Recognition of a Burkholderiales glyoxalase by an antibody Fv

The target, a glyoxalase from Burkholderiales or possibly one domain of it: MDSARRGAEARAFVPASDFARSQQFYLDLGFAREFAQADLAGFRLGSTAFLLQNFHVPEHTANFQMHLTLADLDGFWAKLQRDSLAERYGVRAEPPSVKPWGLKDMVLFDPSGVLWRIAQRLELPT

The starting antibody Fv: VH: EVQLVESGGGLVQPDGSLRLSCAVSGYSISSDSMWNWIRQTPGKGLEWVASVFGNTPKFYNPSVKGRITISRDGSKNTFYLQMNSLRAEDTAVYYCAKLVSVDGTVGLAVWGQGTLVTVSS VL: DIQLTQSPSSLSASVGDRVTITCRASKSVIYEGNNYLNWYQQKPGRAPKLLIYAASRLESGVPSRFSGSGSGTDFTLTISSLQPEDFATYYCQQAYELPLTFGQGTKVEIK

The predicted pose of the binder on its target:
């Protein structure tokens, strides 16, 4: 393995129309904030991470999608419902449903209109 | 080349039981595909009944949950629909069908000929 | 559950006519840029036959007079020049999520 590729990590720049509000949204969603600067913040959940940027172009955000795979999607959904997170932020969320290509997934929009598809594989490797 | 053949239909009394079989040739039912039972009546049209996905996950239409069980036998390359507590509204032609993955989407590209189940009143 | 509403329920047409059938889904069927909406043809006594997948892509062996269009929730099947063998019932079907659901069907009859 090439040593230049060890520890490689790619992170999306996720837009925010209201940077402070989006930061709180991701904290409430369960991400850990690794750092925060005036126009950039880092967020992590397990092995996945992204960069939240204080930058927003509506046409770009309207097609911005993130895909997140979890081991316990129904538990994640149940927590969102207990916390009333979608209602608190005025965002659209759709409950988990089974997709015929081997996933159960749900839809969650962030406050800026970024689409998160959050999924669980129906057959997990053992 | 993939072929599906239903069998096991017939006349059955209300509250009775029946097992339908779908014999598959030209493809393994253990592969990563969704294998489906779909029924058709003049009143309700086409209705998805149940599916098995690959080796493990089973899915049911809520309208039949608790009365109908899908299963498979990899050694016979056959999947089954066990129907219990049958009602008049279960009278239909039952098809088996394979959901085929094509270019990042899916469609029911392979169907059996259908088998008629009649629940006498 | 995703409900699919087809229109019209039936139509009468002559050989050579352009026929248009619509399907409206109660919720978007787009996943990663693909529309999970299919069209089937069914003749009496036979199983449905896949015509169109992904809203607009022709299944192998299907004549080019068949075409599909639309996105999200609104879809159309068009037969550009109706042939005698095209008299059948047509169904839309969504494969976005379980339960898989079908439209009520559109019967195309000879005038």

The site combined the target's stretch from E94 to D105 and its tail from L122 to T126 with the strand residues H67 and R117. At the start, the heavy chain lay against V98, P100 to G102 and the beginning of the tail, while the light chain met E94, S97 to K99, W101, H67 and R117. Binder residues carry the prefix H: or L: and are numbered sequentially along each chain; target residues have no prefix.

All structures and binding outcomes here came from computation, and none from experiment. A script chose the swaps, and each trial was built on and compared with the parent, the best design up to that point.

The first trial swapped N to A at position H:55, and predicted affinity stayed about level. The residue hydrogen-bonded to E123 through its backbone, which alanine could do equally well, so the amide side chain appeared dispensable. L:Y31 also gained a hydrogen bond to D105, but the starting design remained the parent.

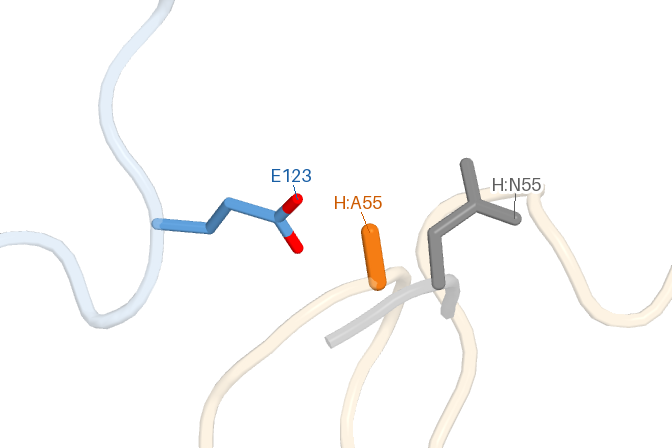
N to A at H:55 beside target E123, with the old side chain gray, the new one orange and target residues blue, as in all the close-ups. These views use one predicted model apiece and draw its polar contacts as dashes; the text follows the consensus of the predictions, so the two can differ.

The second trial combined L to W at position H:99 with Y to E at position L:96, and the predicted effect was negative. Tryptophan rested against P100, as leucine had. The glutamate made a salt bridge and a backbone hydrogen bond with K99, but gave up the tyrosine's packing there and its hydrogen bond to R117. The binding pose shifted, and L:E97 lost its packing with K99. A new charge pair evidently did not ensure a better interface, though either swap could have caused the decline.

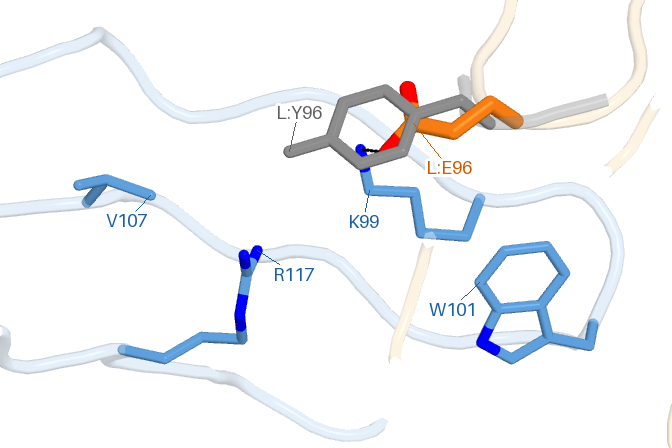
Y to E at L:96, with target K99, W101, V107 and R117.

In the third trial, S to L at position H:30 and F to Y at position H:53 left the prediction essentially unchanged. Neither residue at H:30 engaged the target consistently. The tyrosine kept the ring's contacts with W101 and G102, reached E123 and hydrogen-bonded to the backbone of W101. Such a bond must repay the cost of taking a hydroxyl out of water, which may explain the lack of benefit.

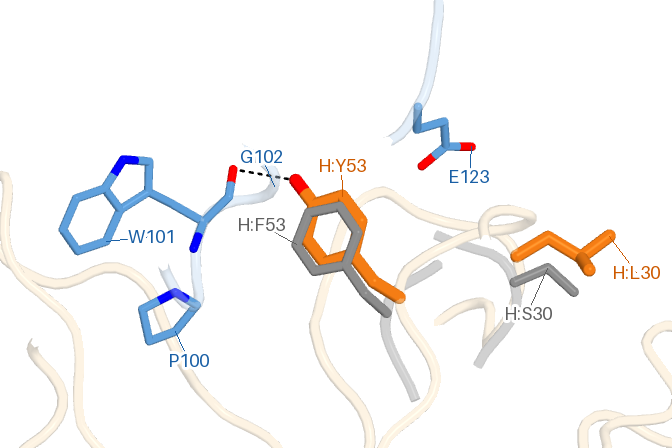
F to Y at H:53 and S to L at H:30, with target P100, W101, G102 and E123.

The fourth trial paired T to G at position H:56 with Y to D at position L:31, a combination disfavored by the calculation. H:56 only grazed the tail before and after. L:Y31, however, had hydrogen-bonded to H67 and lain against W101 and R117. Aspartate traded this for a salt bridge with R117 and brought its negative charge close to D105. Loss of the ring and repulsion were the likelier causes, although the swaps were not separated.

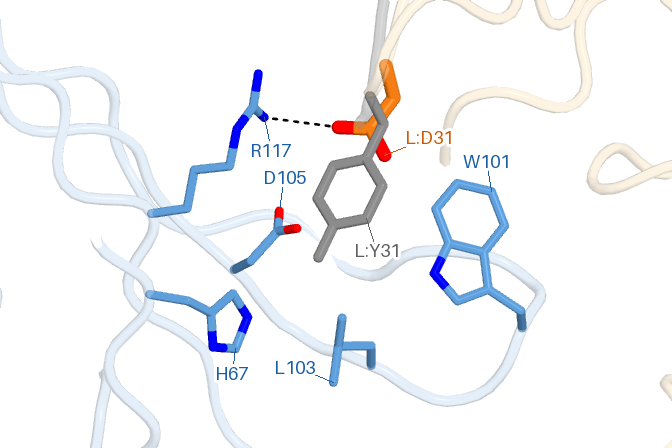
Y to D at L:31, with target H67, W101, L103, D105 and R117.

The fifth trial made D to G at position H:32 and P to N at position H:57, and predicted affinity rose. Glycine removed a carboxylate that had sat near the similarly charged E123. Asparagine kept the proline's contact with L122 and added a hydrogen bond to the backbone of E123. Meanwhile H:F53 left W101 for L122 and L124, and H:V106 came against W101. Relieved repulsion and the new bond could each have contributed. Both swaps were carried forward in the new parent.

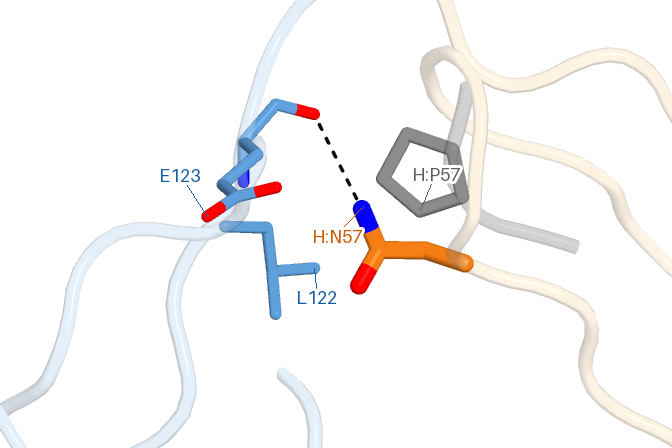
P to N at H:57, with target L122 and E123.

The sixth trial, N to K at position L:34, had a neutral predicted effect. Neither side chain made lasting contact with the target, so the added charge apparently found no partner. L:Y31 lost some packing with D105, and the parent was retained.

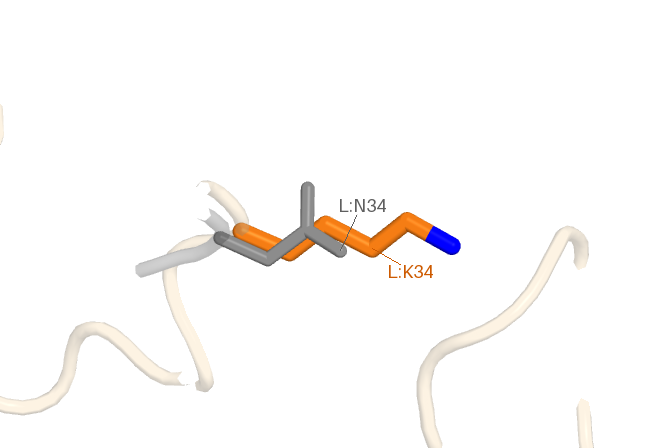
N to K at L:34, with no target residue close enough to be drawn.

The seventh trial joined A to L at position L:95 with L to Y at position L:100, and together they were expected to hurt. Alanine had only brushed P100 and W101, whereas leucine pressed against P100. Tyrosine at L:100 kept the existing contact with that proline. These contacts did not explain the decline, though two larger side chains may have crowded the space.

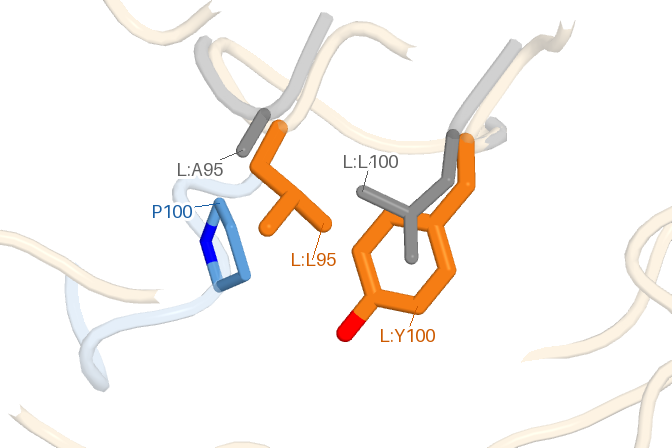
A to L at L:95 and L to Y at L:100, with target P100.

With Y to Q at position L:96 and L to F at position L:98, the eighth trial saw predicted affinity fall. Glutamine hydrogen-bonded to K99 but abandoned R117. Phenylalanine touched V98 and P100, yet the backbone-to-backbone hydrogen bond with V98 disappeared. So did the salt bridge from L:K27 to E94, the hydrogen bond from L:E97 to S97 and the packing of L:Y31 with R117, although L:E32 now met that arginine. The pair seemed to disturb the light chain's alignment along the site.

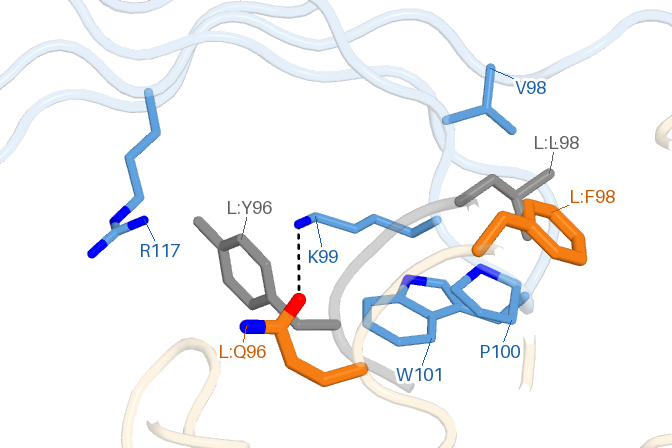
Y to Q at L:96 and L to F at L:98, with target V98, K99, P100, W101 and R117.

The ninth trial repeated N to A at position H:55 on the current parent, and the calculation was again indifferent. Here asparagine only skimmed L124 to T126, and alanine skimmed E123 and P125. In both settings this side chain seemed to contribute little.

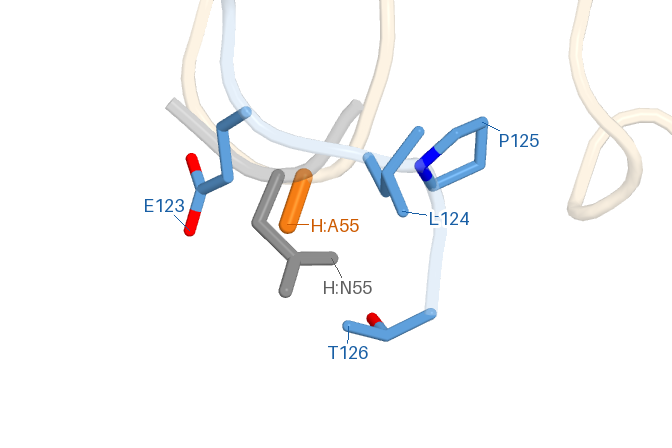
N to A at H:55, with target E123, L124, P125 and T126.

The tenth trial swapped E to G at position L:32, and the predicted effect was positive. The glutamate had made only glancing contact with H67, and glycine made none that persisted. The gains appeared next door: L:I30 formed a backbone hydrogen bond to R117, and L:Y31 left D105 to hydrogen-bond with H67. Glycine permits backbone angles that other residues resist, so it may have let the loop settle more favorably. This design became the parent.

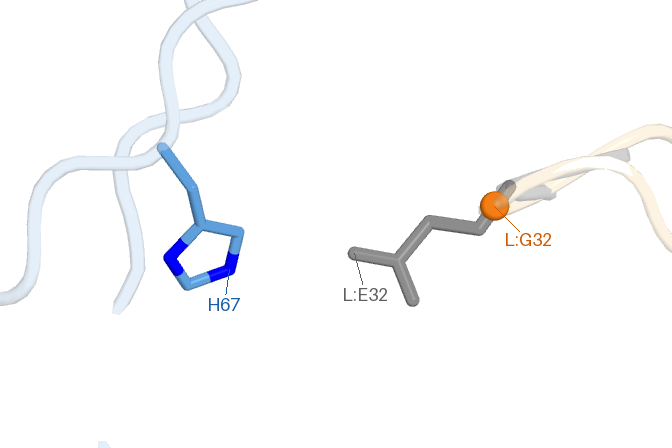
E to G at L:32, with target H67.

The eleventh trial, E to Q at position L:59, was expected neither to help nor to hurt. Both side chains stayed clear of the target, so removing this charge presumably mattered little to the interface.

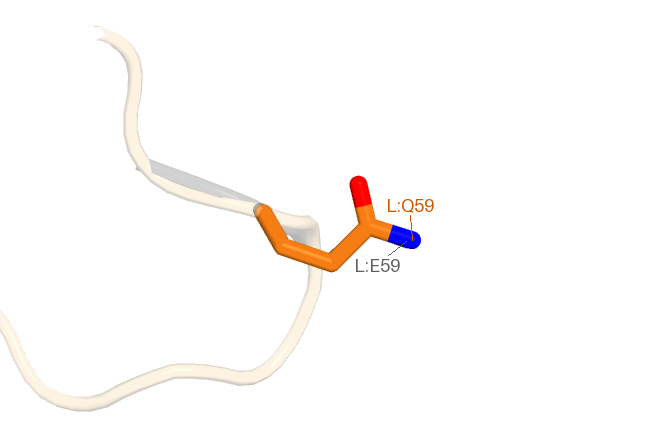
E to Q at L:59, with no target residue close enough to be drawn.

The twelfth trial brought S to T at position H:30 and L to P at position H:99, and the calculation disfavored it. H:30 lost only a faint contact with P125. Proline at H:99 no longer reached P100, L:L100 also lost that contact, and the salt bridge between L:E97 and K99 broke. Loosened packing around P100 was the more plausible cause, though the proline was not tested alone.

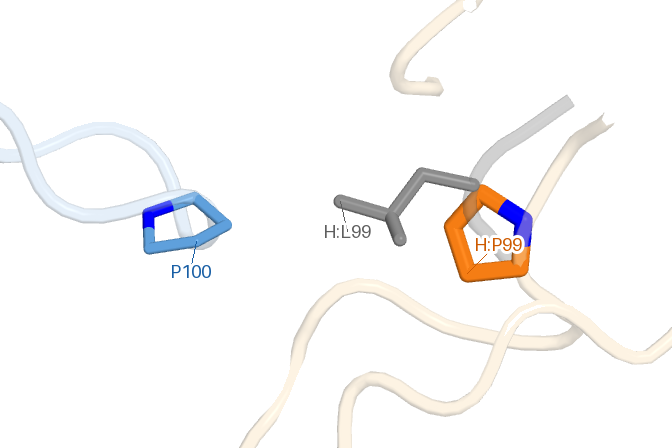
L to P at H:99, with target P100.

In the thirteenth trial, Y to R at position L:31 made predicted affinity fall sharply. The tyrosine had linked H67, W101 and R117; with arginine, the antibody could not be placed reliably, so no new contacts could be read. Together with the earlier aspartate, this suggested that a spot flanked by both D105 and R117 suited a neutral aromatic ring better than either charge.

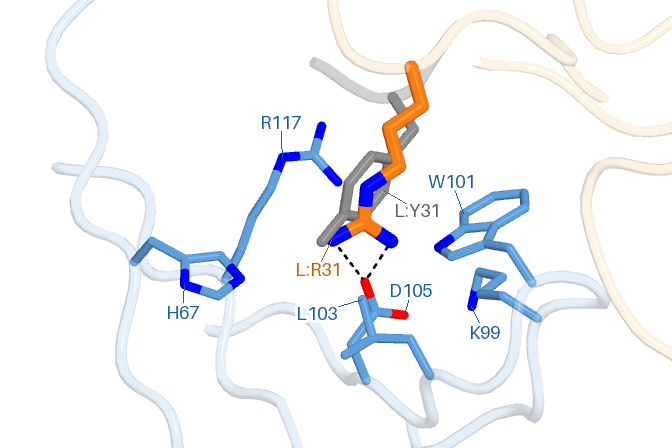
Y to R at L:31, with target H67, K99, W101, L103, D105 and R117.

The fourteenth trial swapped W to F at position H:35, with no appreciable change in predicted affinity. Neither ring held a contact with the target. L:Y31 picked up K99 and D105, but its D105 contacts had come and gone before without tracking the outcome. The parent was retained.

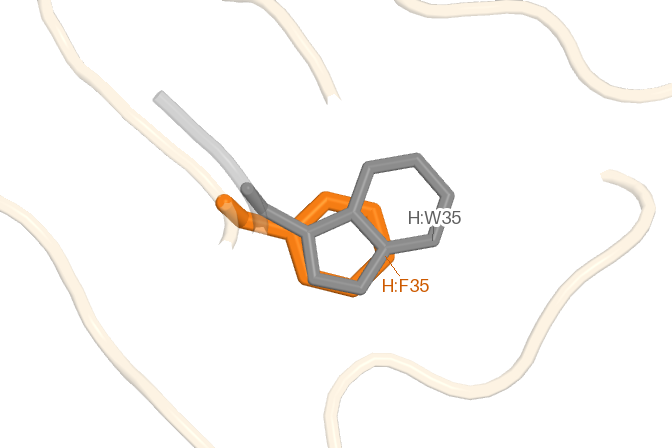
W to F at H:35, with no target residue close enough to be drawn.

The best design overall came from the tenth trial and carried D to G at H:32, P to N at H:57 and E to G at L:32. It was predicted to bind better than the start, with moderate confidence in the modelled interface.

Its sequence was: VH: EVQLVESGGGLVQPDGSLRLSCAVSGYSISSGSMWNWIRQTPGKGLEWVASVFGNTNKFYNPSVKGRITISRDGSKNTFYLQMNSLRAEDTAVYYCAKLVSVDGTVGLAVWGQGTLVTVSS VL: DIQLTQSPSSLSASVGDRVTITCRASKSVIYGGNNYLNWYQQKPGRAPKLLIYAASRLESGVPSRFSGSGSGTDFTLTISSLQPEDFATYYCQQAYELPLTFGQGTKVEIK

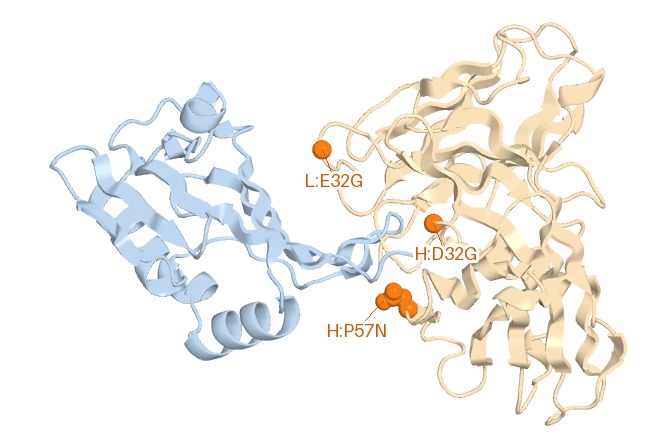
The whole final complex, with the target pale blue, the binder pale orange and the side chains that differ from the start as orange spheres.

For this target, the predictions favored above all a tyrosine at L:31, spanning H67, W101 and R117, with glycine beside it at L:32. Along S97 to K99 they favored tyrosine at L:96, also bonded to R117, an acid at L:97, and leucine at L:98 with its backbone paired to V98, while L:K27 met E94. P100 was best served by the flexible nonpolar side chains of H:M34, H:L99 and L:L100, and W101 was further covered by L:Y36 and H:V106. At the tail, the favored design set H:F53, H:N57 and H:F59 against L122, offered E123 a hydrogen bond from H:T56, and had no acid at H:32.

The calculations argued against a charge at L:31 and, less certainly because the swaps came in pairs, against replacing the ring at L:96, adding bulk around P100 or putting proline at H:99. Swaps at H:35, H:55, L:34 and L:59 offered no predicted gain.